The target is a DUF427 domain-containing protein from Flexivirga, possibly represented here by a single domain. The binding site combines strand residues, including histidine, valine and tryptophan, with loops that present proline, arginine, tyrosine and aspartate side chains.

Target sequence: MNTPDGRVTAPNGVISIEPIGRTVRATLGGETVVDTADGIRLLEKDHEPVYYFPLADIPAHFLRPSQTHTVCPRKGQADYFDLVVGDAVISDAVWTYPEHYDDALDLAGYGSIYWDRMDAWYEDGRQITAPSHA

Starting design, a 74-residue minibinder: GSVDTPRERRNFRRGYRRLFAEALARGLSAEEIRRLIVEHGRFVHAPGDSPAEIAELRAVALEVLDEVARERAR

Predicted complex (target, then binder):
């Protein structure tokens, strides 16, 4: 979406973020892993959209810090959490970028969840199968 | 892919040089780090990346590891 609807493009020119503008909810094992109206859609050249959420909107007791770190040349270094919900343990299921390169966007305080590891996703109460395009 | 421009390549290589130097300083061996890269898929965390792109990123990461390990062994 190229409207002035809050889209911000990084200095690198290949990453943009914008509000999803709808409430997004994800479930796993009968539990709600995230339910927030404050999600953002990250758009990256040649990639499908990815939803990011305030980390504070993921119940802290589901998150277990991981020692996994990776580098995205367009964002920065990623830190990871395992997702632990009842008996389910999904290693490195949630990632976050606490810092960013000078030519990237500030995503601190936000994280994303492996889409295919959740049982279901909903947008404004309607089940969806993929993040929406802008 | 994610390392298409000189800037992207620089950021990627610089980031992994830092990570590997820190891991070696904490006592991991280069062999242990290589196994984490190859066997555990630590660099496959980009939705939409093709297998070929993931393989390219892994190859560059392993090159950087070899460079850092050689520099440290001097």
């Amino acid at each position: 979406m190229n409207t002035p609807d809050g889209r911000v493009t990084a200095p690198n020119g290949v990453i943009s973020i914008e509000p999803i503008g709808r409430t997004v909810r994800a479930t796993l094992g009968g539990e709600t892993v995230v339910d927030t109206a404050d999600g953002i859609r990250l758009l990256e050249k040649d990639h499908e959209p990815v939803y990011y959420f305030p980390l504070a909107d993921i119940p802290a007791h589901f998150l277990r810090p991981s020692q996994t770190h990776t580098v995205c040349p367009r964002k920065g270094q990623a830190d990871y959490f395992d997702l632990v919900v009842g008996d389910a343990v999904i290693s490195d299921a949630v990632w976050t970028y606490p810092e960013h390169y000078d030519d990237a966007l500030d995503l601190a305080g936000y994280g994303s969840i492996y889409w295919d590891r959740m049982d279901a996703w909903y947008e404004d109460g309607r089940q969806i199968t993929a993040p929406s395009h802008a | 892919g994610s390392v298409d421009t000189p800037r992207e390549r620089r950021n990627f290589r610089r980031g992994y040089r830092r990570l590997f130097a820190e891991a070696l300083a904490r006592g991991l061996s280069a062999e242990e780090i290589r196994r984490l890269i190859v066997e555990h898929g630590r660099f496959v965390h980009a939705p939409g990346d093709s297998p070929a792109e993931i393989a390219e990123l892994r190859a560059v990461a392993l090159e950087v590891l070899d460079e850092v390990a050689r520099e440290r062994a001097r």

All structures and binding effects described here are computed, and none has been measured. The starting design, which is the initial running best, meets the target through its N-terminus, its first helix and a later loop. Replacements are always in the binder.

The first candidate changes Gly15 to Leu and His45 to Pro. Gly15, in the first helix, grazes target Val71, while His45, in the loop, packs against and hydrogen bonds to target Tyr114. The pair is predicted to bind much more weakly and is discarded. No reliable pose emerges. Proline would remove the histidine's hydrogen bond and restrict the loop, but the two effects cannot be separated.

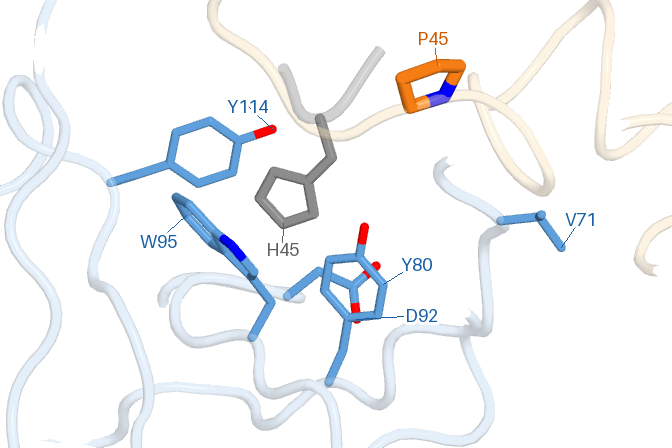
His45 to Pro, overlaid on the earlier pose near target Tyr80, Trp95 and Tyr114, with the old side chain gray, the new one orange and target residues blue. Dashes in these pictures mark polar contacts in a single prediction; a bond that most other predictions lack is treated as absent in the text.

Two loop replacements follow, Val44 to Ile and Pro47 to Leu. Val44 has no persistent target contact, and Pro47 rests on target Val50 and Trp95. The combination is computed to be strongly unfavorable, and its placement is uncertain. A rigid proline ring may both shape the loop and suit the tryptophan surface, although Ile44 could also contribute.

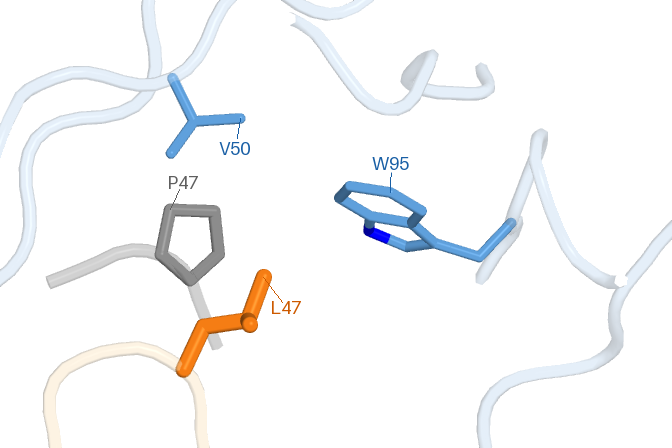
Pro47 to Leu, beside target Val50 and Trp95.

Asn11 to Thr alters a first-helix residue that hydrogen bonds to the backbone of target Pro73 and packs against Pro73 and Tyr101. The predicted effect is strongly negative, with no dependable pose. Threonine is short and branches near the backbone, so it may fail to reach the Pro73 carbonyl while also suiting the helix poorly.

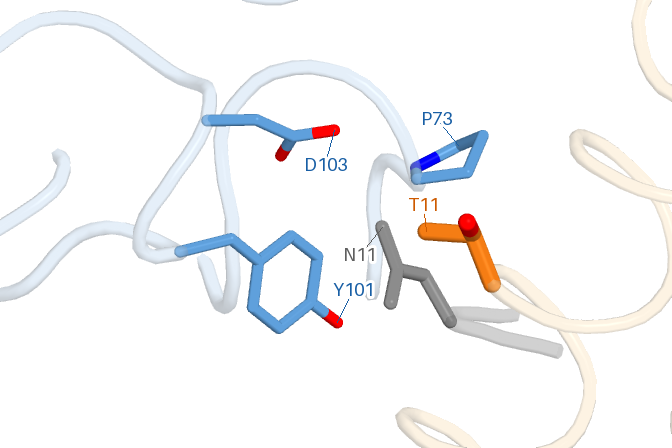
Asn11 to Thr, with target Pro73, Tyr101 and Asp103.

In the third helix, Glu53, which only brushes target His47, is changed to Thr. This is expected to reduce affinity, and the complex is not modelled with confidence. So faint a contact explains little, though the loss of negative charge or of helix stability could matter.

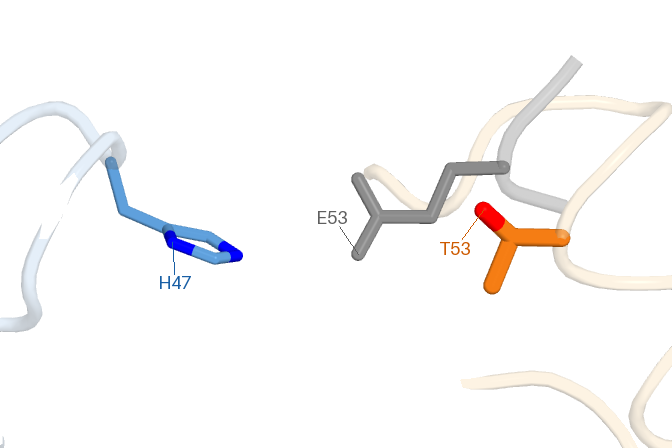
Glu53 to Thr, near target His47.

The next candidate combines Arg7 to Gln with Glu8 to Asp in the first helix. Arg7 forms a salt bridge with target Asp103, and Glu8 forms one with target Arg74 while packing on Pro73. Together the replacements are predicted to be very harmful, leaving the pose unresolved. One removes a charge and the other shortens a charged side chain, so either could disrupt the pairing with the target's loops.

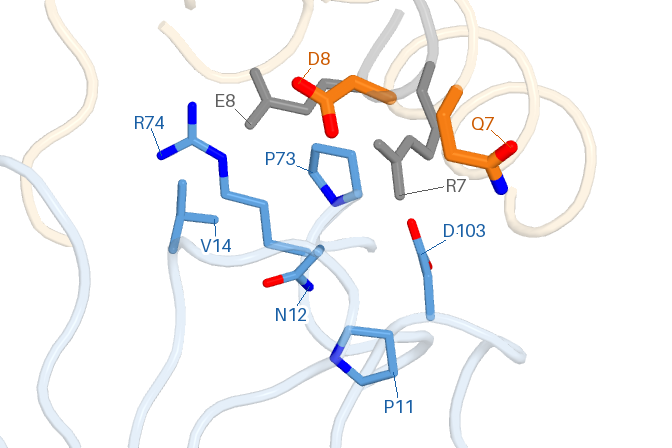
Arg7 to Gln and Glu8 to Asp, with target Pro73, Arg74 and Asp103.

Gly15 to Lys places a long, charged side chain where glycine just reaches target Val71. The candidate is predicted to bind far more weakly and has no reliable pose. An ammonium group may be costly to bury beside the nonpolar valine.

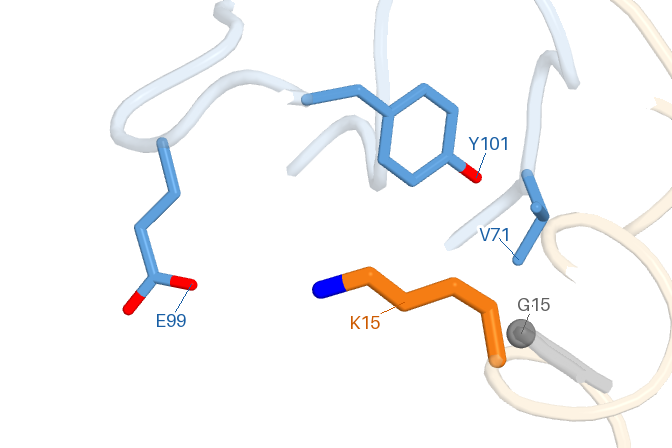
Gly15 to Lys, with target Val71, Glu99 and Tyr101.

Leu19, farther along the first helix, lies against target His69, Val71 and Gln77 and is replaced by Met. The change is computed to be unfavorable, and the binding geometry is uncertain. Both residues are hydrophobic, so leucine's branched, less flexible shape may fit this strand surface better.

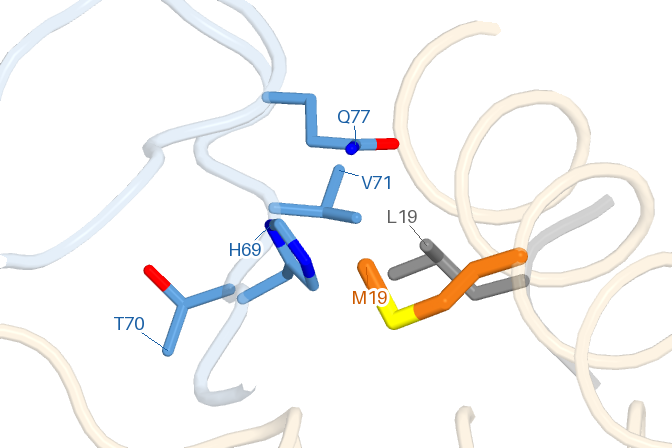
Leu19 to Met, against target His69, Val71 and Gln77.

Asn11 to Arg returns to the residue that contacts the target's Pro73 backbone and Tyr101 ring. This candidate is predicted to bind more tightly and becomes the running best. Arg11 retains the hydrogen bond and packing and adds a salt bridge to target Asp103, although binder Arg7 no longer packs on that aspartate. Arginine's reach probably lets it donate to the carbonyl while also pairing with the acid.

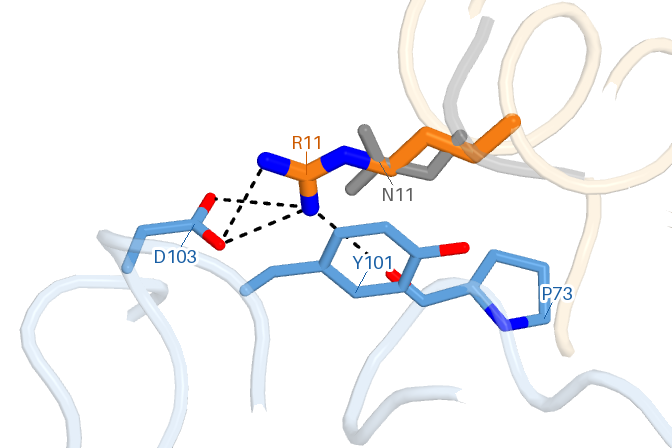
Asn11 to Arg, with target Pro73, Tyr101 and Asp103.

Phe12 to Gly removes a first-helix ring that packs on target Pro73. It is expected to reduce affinity sharply, and no trustworthy pose is obtained. Aromatic rings stack well on proline, and glycine likely both empties this contact and loosens the helix.

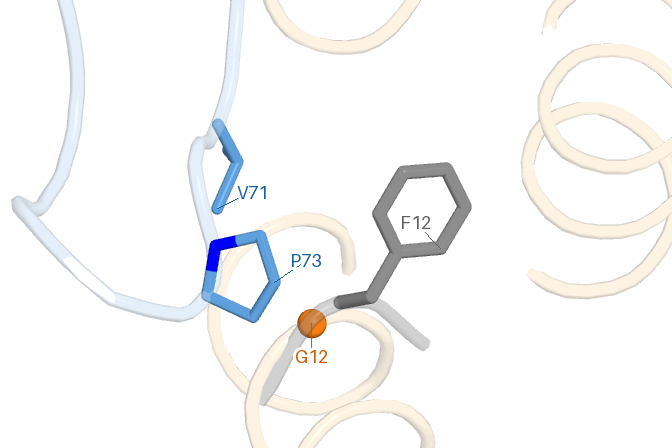
Phe12 to Gly, beside target Val71 and Pro73.

At the N-terminus, Gly1, whose backbone hydrogen bonds to target Arg74, becomes Ser. The predicted effect is positive, and Ser1 joins the running best. Serine makes the same backbone bond, so the contacts do not explain the gain.

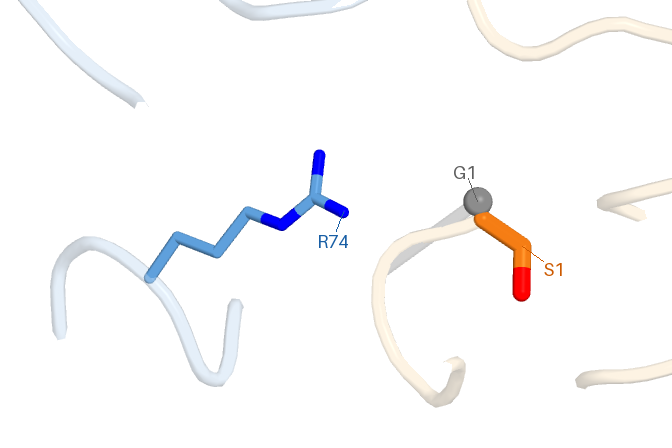
Gly1 to Ser, near target Arg74.

Leu57 to Gln affects a third-helix residue with no lasting target contact. The replacement is predicted to be harmful and is set aside. Gln57 also stays clear of the target, but binder Asp4 loses a salt bridge to target Arg74 and binder Leu19 loses contact with target Thr70. The effect appears indirect, perhaps through the packing of the binder's helices in this design.

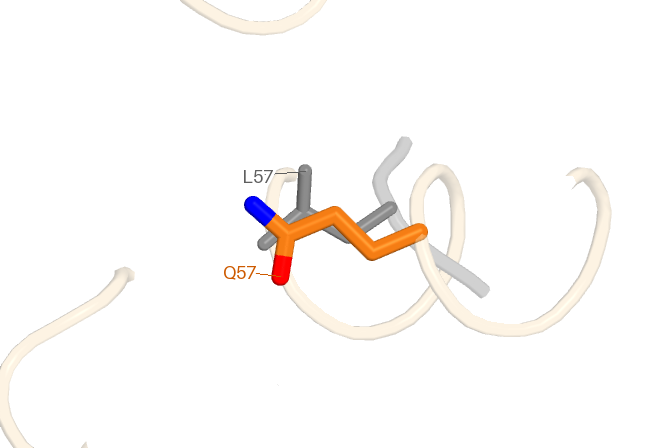
Leu57 to Gln, with no target residue close enough to be drawn.

Tyr16 to Leu replaces a first-helix residue that packs on target Thr70 and Val71 and hydrogen bonds to the Val71 backbone. This candidate is predicted to bind more weakly. Leu16 keeps only the Val71 packing. Binder Phe12 and Leu19 gain contact with Val71 and binder Val3 with Pro73, but binder Glu8 and Arg11 slip off Pro73 and the Asp4 salt bridge disappears. In this setting, the added packing apparently does not make up for the lost polar contacts.

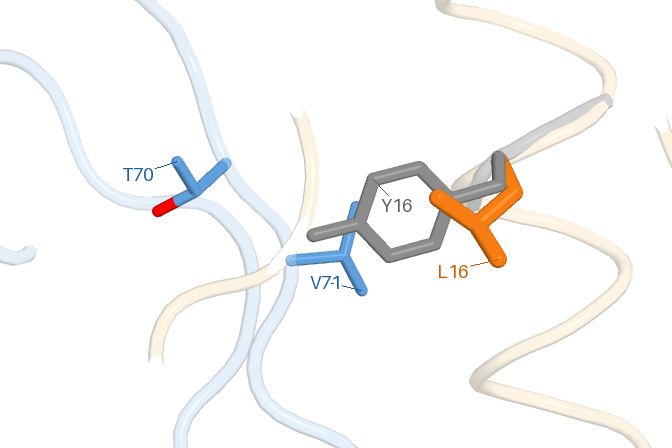
Tyr16 to Leu, beside target Thr70 and Val71.

The following candidate combines Gly15 to Leu, Tyr16 to Leu and Asp49 to Ala. Gly15 and Tyr16 face target Val71 as described, and Asp49, in the loop, now only skims target His47. The set is computed to be favorable and becomes the running best. The pose shifts, with Leu15 packing on target Val71 and Gly76, Leu16 on Val71, and Ala49 on His47. Binder Arg7 gains a salt bridge to target Asp102, while the Ser1 and Glu8 bonds to target Arg74 are lost. The adjacent leucines may cover Val71 in a way that Leu16 alone cannot, but no single replacement can be credited. Leu15 is evidently tolerated here, which casts more suspicion on Pro45 in the first candidate.

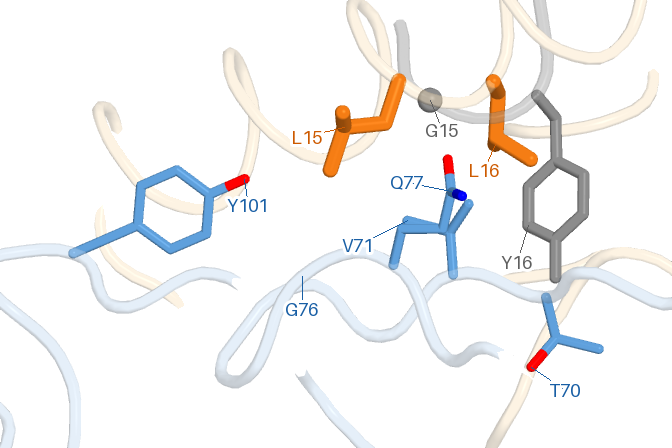
Gly15 to Leu and Tyr16 to Leu, with target Thr70, Val71 and Gly76.

Phe43 to Tyr is then paired with Leu57 to Gln. In the current pose, the loop backbone at Phe43 hydrogen bonds to the backbone of target Val71, and Leu57 packs on target Pro73. The pair is expected to enhance affinity, and both replacements enter the running best. Tyr43 makes backbone bonds to target His69 as well as Val71, while Gln57 only grazes Val71 and Pro73. Binder Ala46 and Pro47 gain packing on target Cys72 and Tyr80, respectively, as binder His45 loses contacts with Thr70, Val71 and Trp95. The loop may pair better with the edge of the target strand. Gln57 was unfavorable alone, but in a different pose, so the gain cannot be assigned to Tyr43.

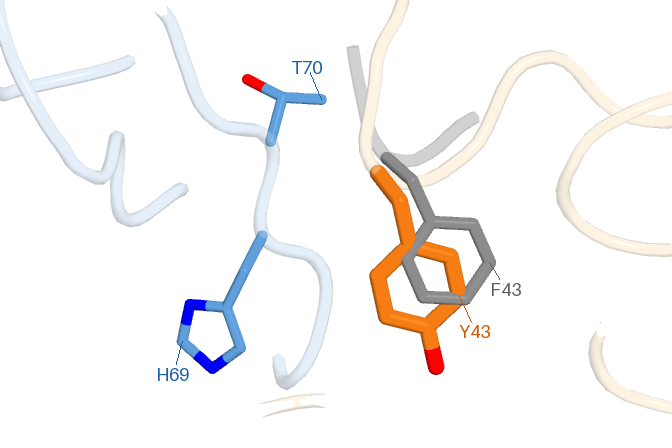
Phe43 to Tyr, alongside target His69 and Thr70.

Another candidate carries Glu8 to Leu, Arg14 to Val and Gly48 to Ser. Glu8 now hydrogen bonds to target Asn12 and packs on Pro73 and Arg74, close to the like charge of Asp103. Arg14, also in the first helix, lightly touches target Tyr101, and the loop backbone at Gly48 hydrogen bonds to target His47. The predicted effect is strongly negative, with no credible pose. Leucine cannot make the glutamate's hydrogen bond, valine suits helices poorly and serine may strain the loop, but their shares are unknown.

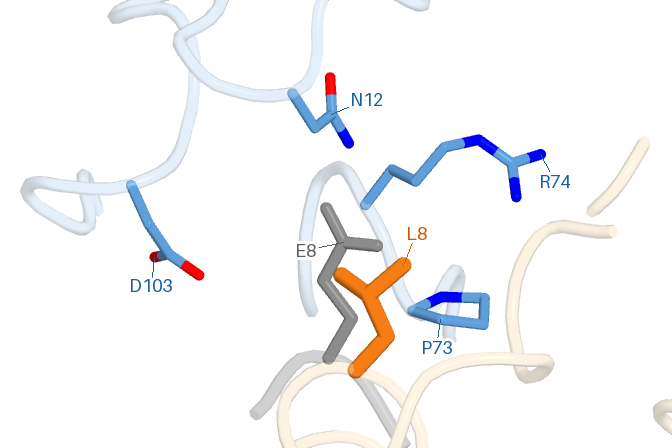
Glu8 to Leu, overlaid on the earlier pose near target Asn12, Pro73, Arg74 and Asp103.

Glu53 to Arg reverses the charge of a residue that now forms a salt bridge with target Arg74 and a hydrogen bond with His47, despite lying near target Glu44. The reversal is computed to be unfavorable. Arg53 loses both bonds and places its positive charge beside Arg74. Binder Arg42 and His45 gain contacts, but the Tyr43 bond to target His69 is lost. Together with the threonine result, this suggests that an acid suits position 53.

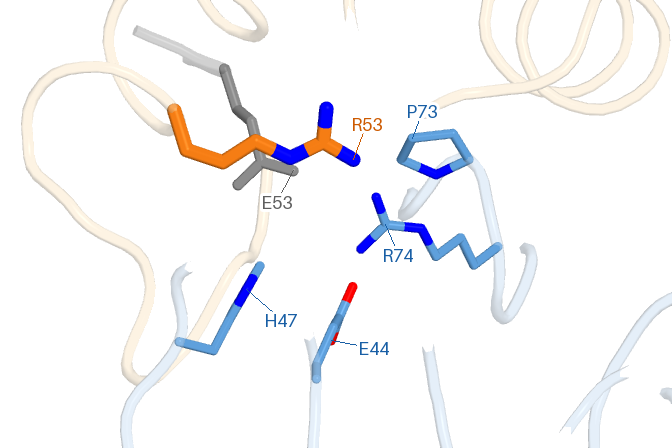
Glu53 to Arg, among target Glu44, His47 and Arg74.

Phe12 to Pro replaces the ring that now spans target Val71 and Pro73. The candidate is predicted to bind much more weakly and cannot be placed with confidence. Like glycine, proline gives up the aromatic surface and probably disturbs the helix.

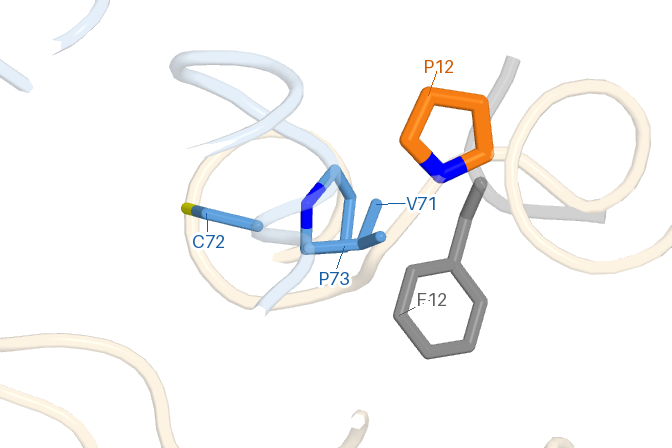
Phe12 to Pro, overlaid on the earlier pose near target Val71, Cys72 and Pro73.

Arg11 to Glu changes the residue that links the target's Pro73 backbone, Tyr101 and Asp103. It is predicted to be very harmful. Glu11 still packs on Tyr101, as binder Leu15 now does, but the hydrogen bond and salt bridge are gone. A carboxylate cannot donate to a carbonyl and would repel Asp103, consistent with a need for a donor of sufficient reach.

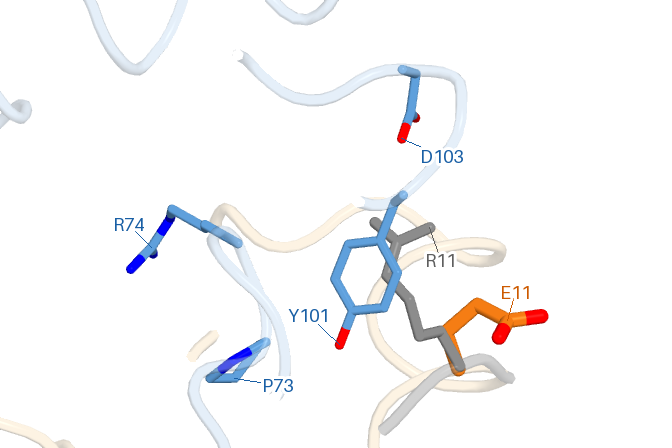
Arg11 to Glu, with target Pro73, Tyr101 and Asp103.

The best design overall is the one obtained with Phe43 to Tyr and Leu57 to Gln, which also carries Ser1, Arg11, Leu15, Leu16 and Ala49. It is predicted to bind far more tightly than the start, and its interface is modelled with confidence.

Final sequence: SSVDTPRERRRFRRLLRRLFAEALARGLSAEEIRRLIVEHGRYVHAPGASPAEIAEQRAVALEVLDEVARERAR

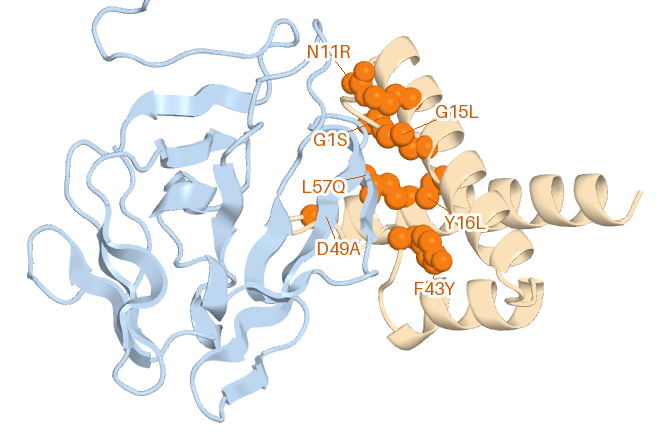
The final complex, with the target pale blue, the binder pale orange and side chains that differ from the start as orange spheres.

The predictions favor a binder that covers target Val71 and Pro73 with nonpolar side chains and matches the charges around them. In the first helix, this means an aromatic ring at 12, leucines at 15 and 16 (favorable when introduced together with Ala49), and leucine at 19 against target His69 and Gln77. Arginine at 11 has the clearest support, joining the Pro73 backbone to Asp103, while Arg7 pairs with target Asp102 and Asp103. Acids at binder positions 4 and 53 complement target Arg74, and Glu8 hydrogen bonds to target Asn12. The loop contributes backbone pairing at 43 and a proline at 47 against target Tyr80, Trp95 and Tyr114.

The predictions disfavor threonine or glutamate at 11, glycine or proline at 12, lysine at 15, methionine at 19, and threonine or arginine at 53. Leu16 and Gln57 are each computed to be unfavorable alone yet belong to favorable combinations, so they are best judged together with their partners and the pose.